# Editing a minibinder against a Rudiviridae Holliday junction resolvase

The target was a Holliday junction resolvase from Rudiviridae.

Target sequence: MKNFRASGKYYEYKALDFLKQNGFFALRIPVSGTGKQPLPDIIAVRENTIYPIEVKSTSKNRIVIDDFQINKLFEFCKILSFCNCKPAILVFFKKYKNVILQEVYRNERTEIYFKK

Starting binder sequence: NLNLIEEYDDDDDDDELIAEVISELMEEEGMSEDDAAQALVYAAAAAKGKAKGLSYKEKIKLLKKYAKKAYKLMKKGIDPLKQ

All structures and binding effects described here were predicted by computation, not measured in a laboratory.

## Step 1: Leu4 to Arg, Glu6 to Tyr, Asp34 to Phe

In silico, changing Leu4 to Arg, Glu6 to Tyr and Asp34 to Phe sharply lowered affinity, and the edits were dropped. No reliable complex emerged. Leu4, on the binder's strand, had rested against target Phe18, Asn22 and Leu101, while Asp34, in its second helix, had formed salt bridges with target Lys9 and Arg28. Placing a charge on a greasy patch and removing one from a basic patch could both have hurt.

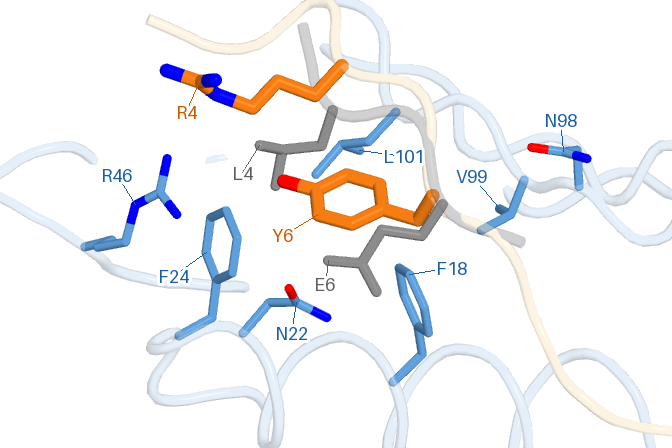
Glu6 to Tyr and Leu4 to Arg near target Phe18, Asn22 and Leu101, with old side chains gray, new ones orange and target residues blue. Only one of the repeated predictions is pictured each time, with dashes for its possible hydrogen bonds; the description keeps to bonds found in a majority of the models.

## Step 2: Glu6 to Tyr

With Glu6 to Tyr alone, predicted affinity stayed about where it was, and the parent sequence was retained. Tyrosine gave up a hydrogen bond to target Asn22 but lay against Phe18 and Val99 and kept the backbone bond to Val99. The previous loss therefore probably involved the other edits.

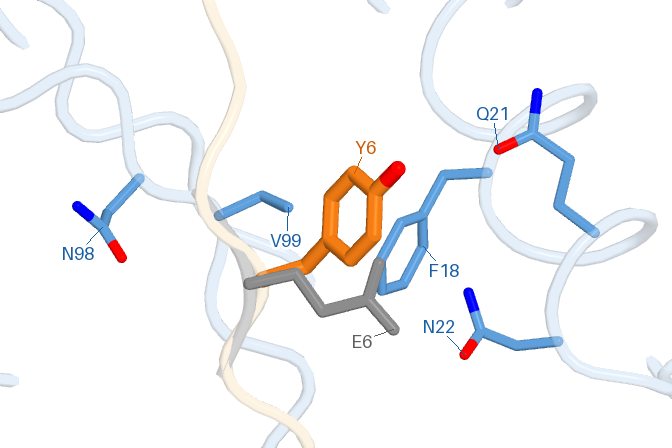
Glu6 to Tyr beside target Phe18, Asn22 and Val99.

## Step 3: Asp9 to Asn

Given Asp9 to Asn, the binder was expected to bind much as before, so the edit was not kept. This loop position had no lasting target contact, and asparagine only grazed target Lys97. Its charge seemed to matter little.

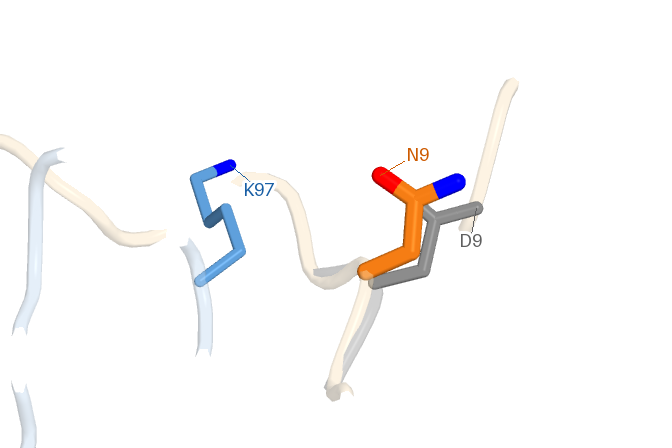
Asp9 to Asn near target Lys97.

## Step 4: Asp13 to Asn, Ile18 to Leu, Gln38 to Asp

Carrying Asp13 to Asn, Ile18 to Leu and Gln38 to Asp, the binder was predicted to bind far worse than the parent sequence, which stayed. The variant could not be placed with confidence. Binder Asp13 had touched target Lys94 and Lys97, Ile18 had nestled against Ser7, Tyr10 and Tyr11, and Gln38 had met Tyr13. Leucine branches differently from isoleucine and might have fitted poorly, but no edit was isolated.

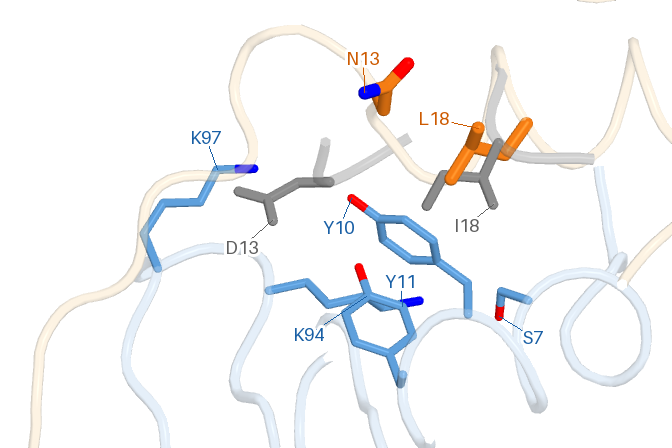
Ile18 to Leu and Asp13 to Asn with target Ser7, Tyr10, Tyr11, Lys94 and Lys97.

## Step 5: Asp15 to Phe

In silico, Asp15 to Phe lowered affinity and was discarded. In the binder's first helix, aspartate had formed a salt bridge with target Lys94. The ring lost that pairing and lay against target Phe4, Ser7 and Tyr11. New polar contacts also appeared elsewhere, but apparently these gains did not repay the lost charge pair.

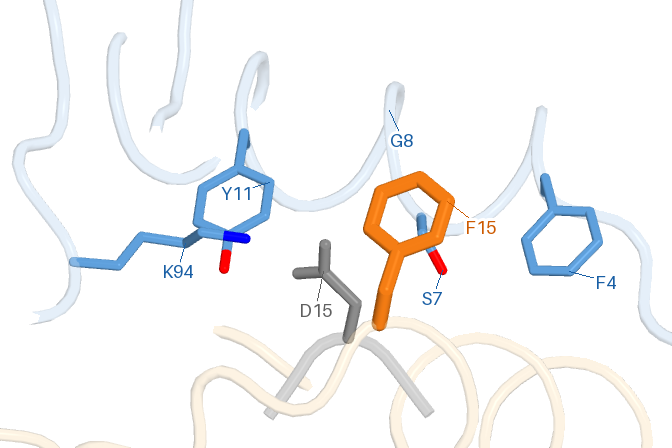
Asp15 to Phe among target Phe4, Ser7, Tyr11 and Lys94.

## Step 6: Leu4 to Tyr, Asp13 to Gln, Asp15 to Thr, Gln38 to Phe

With Leu4 to Tyr, Asp13 to Gln, Asp15 to Thr and Gln38 to Phe, computed affinity fell steeply, and none was kept. There was no trustworthy structure to inspect. Threonine could not supply the salt bridge to target Lys94, and tyrosine may have been too bulky for the site by target Leu101, though either explanation remained a guess.

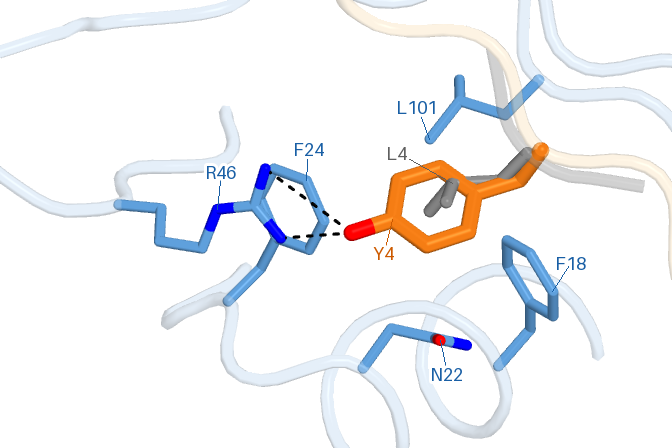
Leu4 to Tyr near target Phe18, Asn22, Phe24 and Leu101.

## Step 7: Ser23 to Lys

Given Ser23 to Lys, the binder was expected to bind better, and this variant became the parent sequence. Neither residue, in the binder's first helix, held a steady target contact, so contacts did not explain the gain. Lysine favors helices more than serine does and might have steadied this acidic stretch.

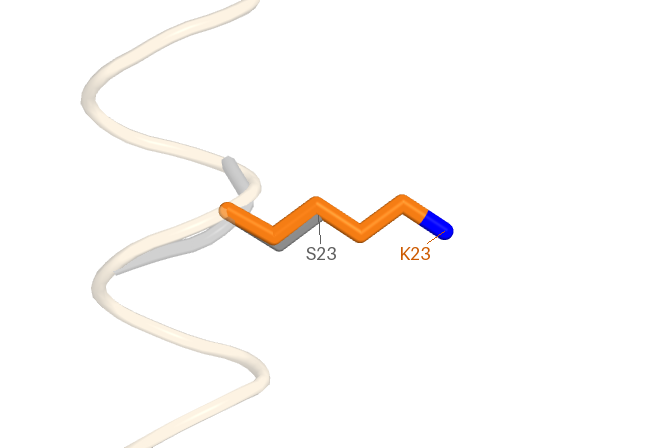
Ser23 to Lys, with no target residue close enough to be drawn.

## Step 8: Glu6 to Asp, Asp9 to Ile, Ala37 to Pro

Carrying Glu6 to Asp, Asp9 to Ile and Ala37 to Pro, the binder was modelled as binding far worse, and the set was dropped. The shorter Asp6 lost the hydrogen bond to target Asn22, and Ile9 only brushed Lys97. Proline, which tends to disrupt helices, shifted position 37 from target Tyr13 toward Tyr10. Binder Leu2 also lost its backbone bonds to target Glu103, suggesting that the strand's end had loosened.

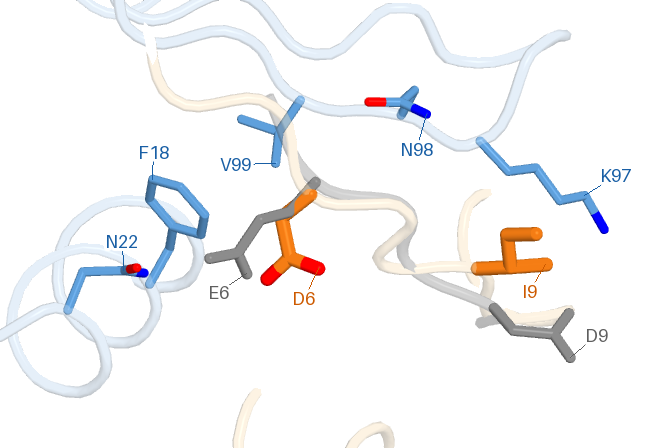
Glu6 to Asp and Asp9 to Ile near target Phe18, Asn22, Lys97 and Val99.

## Step 9: Asn1 to His

In silico, Asn1 to His left affinity essentially unchanged and was not adopted. At the binder's tip, histidine kept the hydrogen bond to target Tyr105 and added packing against it. Chain ends are often mobile, which may have limited the value of that contact.

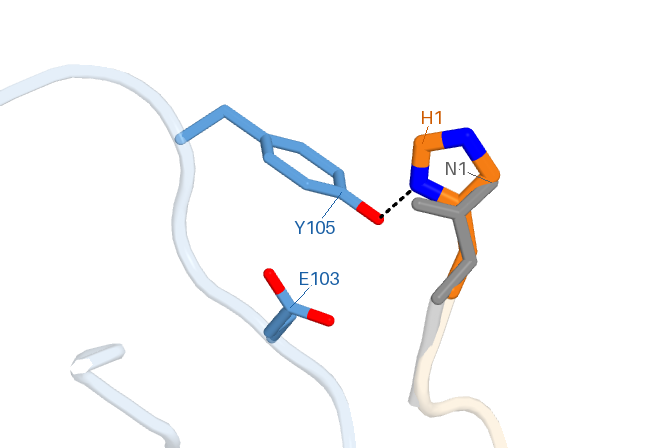
Asn1 to His beside target Glu103 and Tyr105.

## Step 10: Asn3 to Phe, Glu7 to Gln, Ala19 to Asp

With Asn3 to Phe, Glu7 to Gln and Ala19 to Asp, predicted affinity rose, and all three entered the parent sequence. On the binder's strand, Phe3 settled against target Ile100 and Gln102, which asparagine had hardly reached, and neighboring Ile5 gained target Phe114. Gln7 stayed peripheral. Binder Asp19 traded packing on target Asn3 for a hydrogen bond to the backbone of target Ser7. Both the added hydrophobic cover and the polar bond were plausible contributors.

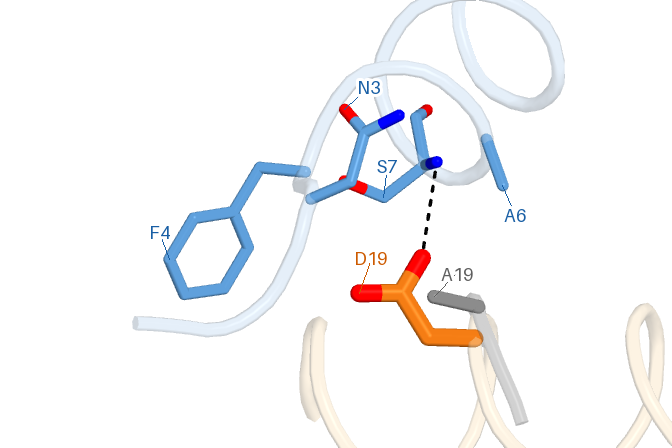
Ala19 to Asp near target Asn3, Ala6 and Ser7.

## Step 11: Gln38 to Glu

Given Gln38 to Glu, the binder was expected to bind about equally well, and the parent sequence stood. Both side chains, nearly identical in shape, leaned on target Tyr13 from the second helix. The added charge found no salt-bridge partner.

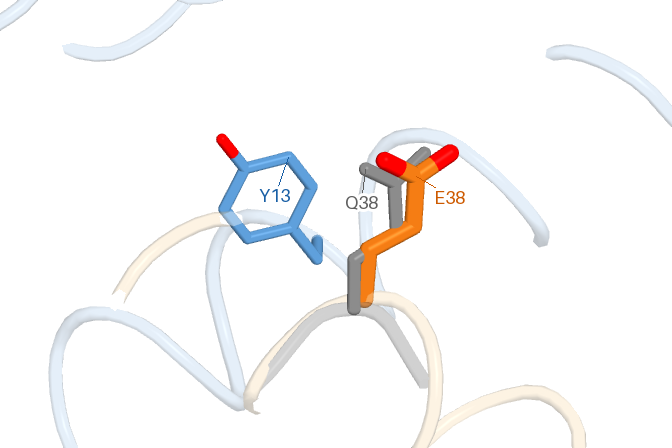
Gln38 to Glu against target Tyr13.

## Step 12: Leu4 to Phe

Carrying Leu4 to Phe, the binder was predicted to bind worse than the parent sequence, so leucine stayed. The ring kept target Asn22, Phe24 and Leu101 but exchanged Phe18 for Arg46, while binder Ile5 lost target Phe114. Shape seemed to matter here as well as hydrophobicity, consistent with the earlier losses involving arginine and tyrosine.

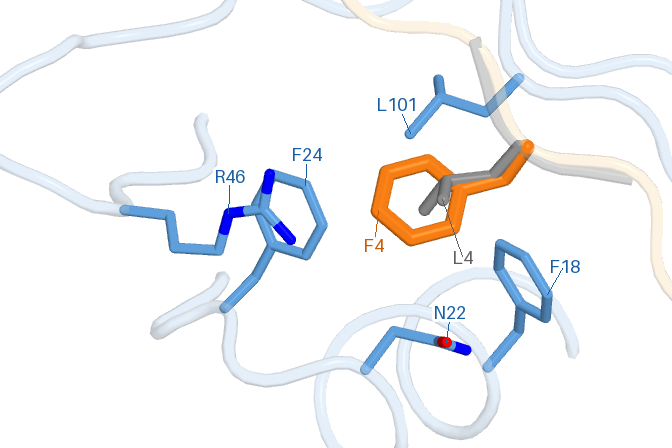
Leu4 to Phe among target Phe18, Phe24, Arg46 and Leu101.

## Step 13: Phe3 to Ile, Gln7 to Asn, Asp19 to Glu, Glu33 to Asp

In silico, Phe3 to Ile, Gln7 to Asn, Asp19 to Glu and Glu33 to Asp together lowered affinity and were discarded. Glu19 gained a salt bridge with target Arg5, Asn7 bonded to the backbone of Lys97, and Asp33 kept its bridge to Lys9. However, Ile3 now paired with target Leu101, and binder Leu2 left target Phe24, Tyr51 and Leu101. The strand's end appeared to have slipped by a residue, perhaps outweighing the polar gains.

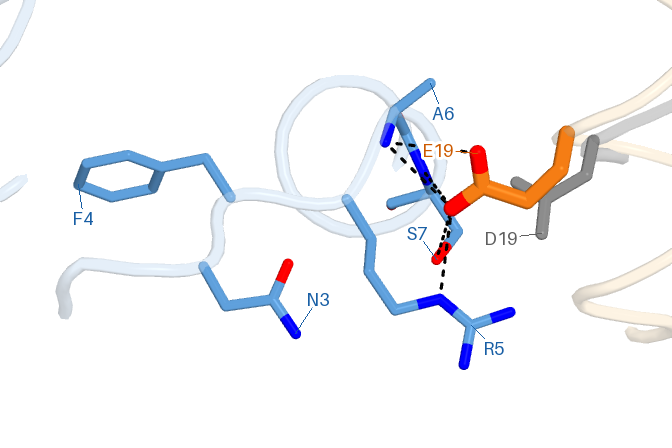
Asp19 to Glu beside target Arg5, Ala6 and Ser7.

## Step 14: Ile5 to Trp, Gln7 to Asn, Tyr8 to Val, Gln38 to Met

With Ile5 to Trp, Gln7 to Asn, Tyr8 to Val and Gln38 to Met, computed affinity dropped sharply, and the parent sequence remained. No dependable binding arrangement was found. Binder Tyr8, just past the strand, had contacted target Lys14, Phe92, Lys97, Asn98 and Val99, a span valine could hardly cover. Tryptophan might also have crowded target Ile100 and Phe114, where Ile5 had sat.

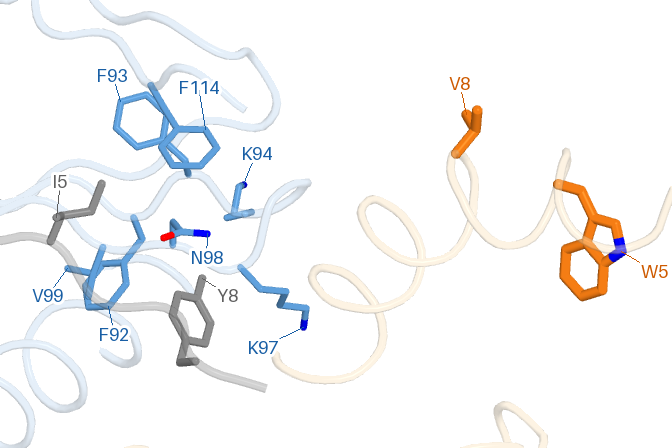
Tyr8 to Val and Ile5 to Trp, laid onto the earlier design's pose, near target Phe92, Lys97, Val99 and Phe114.

## Step 15: Glu6 to Asp, Tyr8 to Phe, Glu33 to Ala

Given Glu6 to Asp, Tyr8 to Phe and Glu33 to Ala, the binder was expected to bind far worse, and the edits were dropped. Phe8 preserved tyrosine's contacts despite lacking its hydroxyl. Asp6 kept its backbone bond but lost target Phe18 and Asn22, and Ala33 gave up the salt bridge to target Lys9. The two shortened side chains offered the more visible explanation, although neither was tested alone.

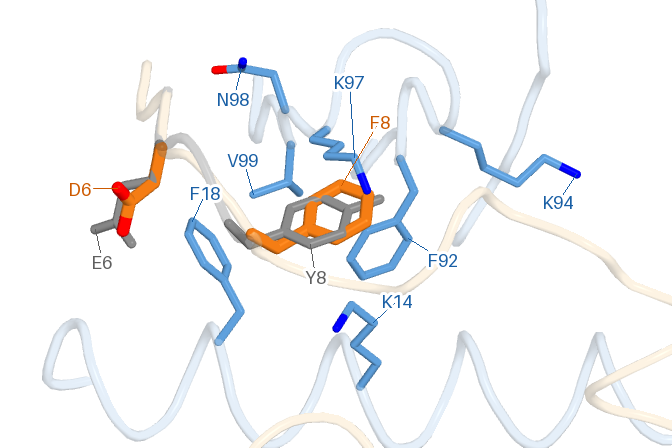
Tyr8 to Phe and Glu6 to Asp near target Lys14, Phe18, Phe92 and Val99.

## Step 16: Asn1 to Arg, Tyr8 to His, Val41 to Gln, Ala44 to Arg

Carrying Asn1 to Arg, Tyr8 to His, Val41 to Gln and Ala44 to Arg, the binder was modelled as binding far worse than the parent sequence, which was retained. Arg1 lost the hydrogen bond to target Tyr105, and the smaller His8 no longer packed against Lys14 or Phe92. Gln41 and Arg44 put polar groups against target Tyr10, while binder Asp34 lost its bridge to target Lys9. The damage may have been spread across the interface.

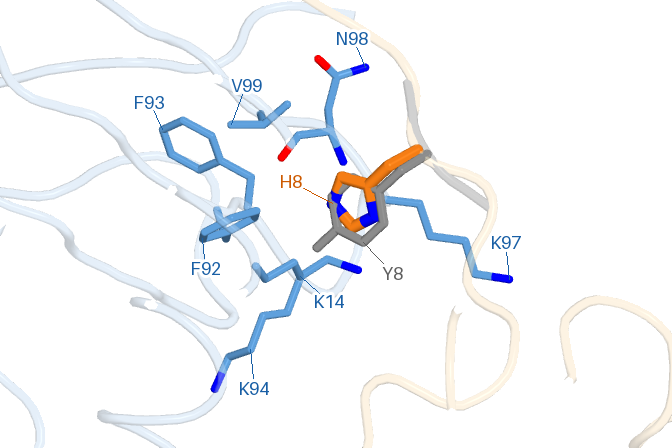
Tyr8 to His among target Lys14, Phe92, Lys97 and Asn98.

## Step 17: Asn1 to Leu, Phe3 to Tyr, Glu6 to Tyr, Ala37 to Phe

In silico, Asn1 to Leu, Phe3 to Tyr, Glu6 to Tyr and Ala37 to Phe greatly lowered affinity, and none was kept. Leu1 could not hydrogen-bond to target Tyr105, Tyr3 kept phenylalanine's partners, and Tyr6 had been tolerated alone. Phe37 added contact with target Ala6, but binder Asp34 lost its salt bridge to target Arg28. A large ring in alanine's place may have wedged the second helix out of position.

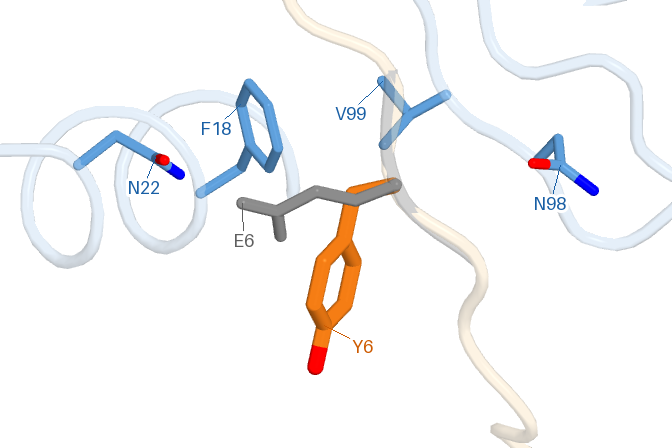
Glu6 to Tyr near target Phe18, Asn22 and Val99.

## Step 18: Asn1 to His, Asp13 to Leu, Gln38 to Glu, Tyr56 to Phe

With Asn1 to His, Asp13 to Leu, Gln38 to Glu and Tyr56 to Phe, predicted affinity rose, and the variant became the parent sequence. His1 and Glu38 kept the existing contacts, and each had made little difference alone. Phe56, in the third helix, stayed clear of the target. Leu13 exchanged a salt bridge with target Lys97 for packing on Tyr10. Binder Asp10 took over that bridge, leaving target Lys14, and binder Asp19 gained one with target Arg5. The rearranged loop was a plausible cause, but no variant isolated it.

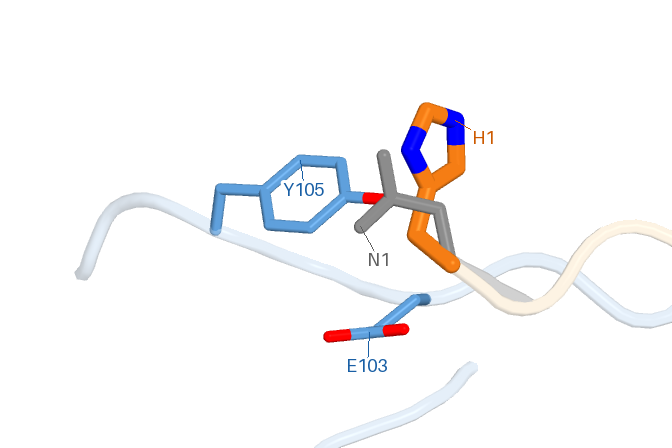
Asn1 to His next to target Glu103 and Tyr105.

## Step 19: Leu2 to Gln, Glu6 to Lys, Asp34 to Arg

Given Leu2 to Gln, Glu6 to Lys and Asp34 to Arg, the binder was expected to bind far worse, and the parent sequence stood. Gln2 abandoned the hydrophobic patch of target Phe24, Tyr51 and Leu101, along with the backbone bonds to Glu103, and moved toward Ile100 and Tyr113. Lys6 lost the hydrogen bond to target Asn22. Arg34 lost the salt bridges to target Lys9 and Arg28 and sat close to Arg28, probably turning attraction into repulsion.

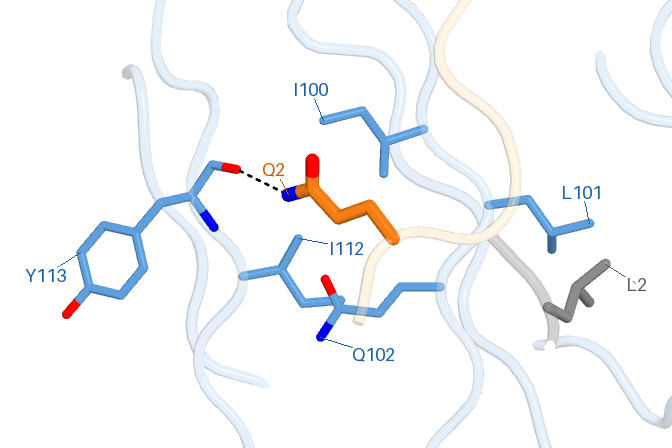
Leu2 to Gln, with the old binder laid onto the new pose, near target Ile100, Gln102 and Tyr113.

## The resulting design

The best design was the one from step 18, predicted to bind far better than the starting binder, with a confidently modelled interface. It carried Ser23 to Lys from step 7; Asn3 to Phe, Glu7 to Gln and Ala19 to Asp from step 10; and Asn1 to His, Asp13 to Leu, Gln38 to Glu and Tyr56 to Phe from step 18. In this model, binder Ile22, Lys23 and Met26 also gathered against target Phe4.

Final binder sequence: HLFLIEQYDDDDLDDELIDEVIKELMEEEGMSEDDAAEALVYAAAAAKGKAKGLSFKEKIKLLKKYAKKAYKLMKKGIDPLKQ

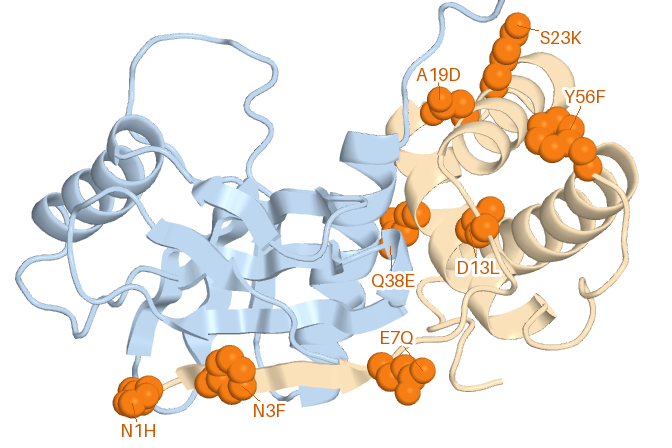
The whole final complex, with the target pale blue, the binder pale orange and the side chains that differ from the start as orange spheres.

## What the predictions favored for this target

The predictions favored a binder strand paired through its backbone with target Val99, Leu101 and Glu103. Leucines at binder positions 2 and 4 covered the patch around target Phe18, Phe24 and Leu101, while Phe3 and Ile5 covered Ile100, and Tyr8 reached Phe92. Position 6 accepted glutamate or tyrosine, and position 1 asparagine or histidine.

Against target Tyr10, Tyr11 and Tyr13, the favored binder residues were aliphatic: Leu13, Ile18, Leu40, Val41 and a small Ala37. Around them, binder acids met target bases, pairing Asp10 with Lys97, Asp15 with Lys94, Asp19 with Arg5, and Asp34 with Lys9 and Arg28. Lysine was preferred to serine at binder position 23, for reasons that remained unclear.

The clearest things to avoid were phenylalanine at binder positions 4 and 15, each of which lowered predicted affinity alone. Evidence from combined edits also argued, less firmly, against a polar residue at 2, aspartate at 6, a smaller side chain at 8, loss of the acid at 34, and proline or a bulky ring at 37.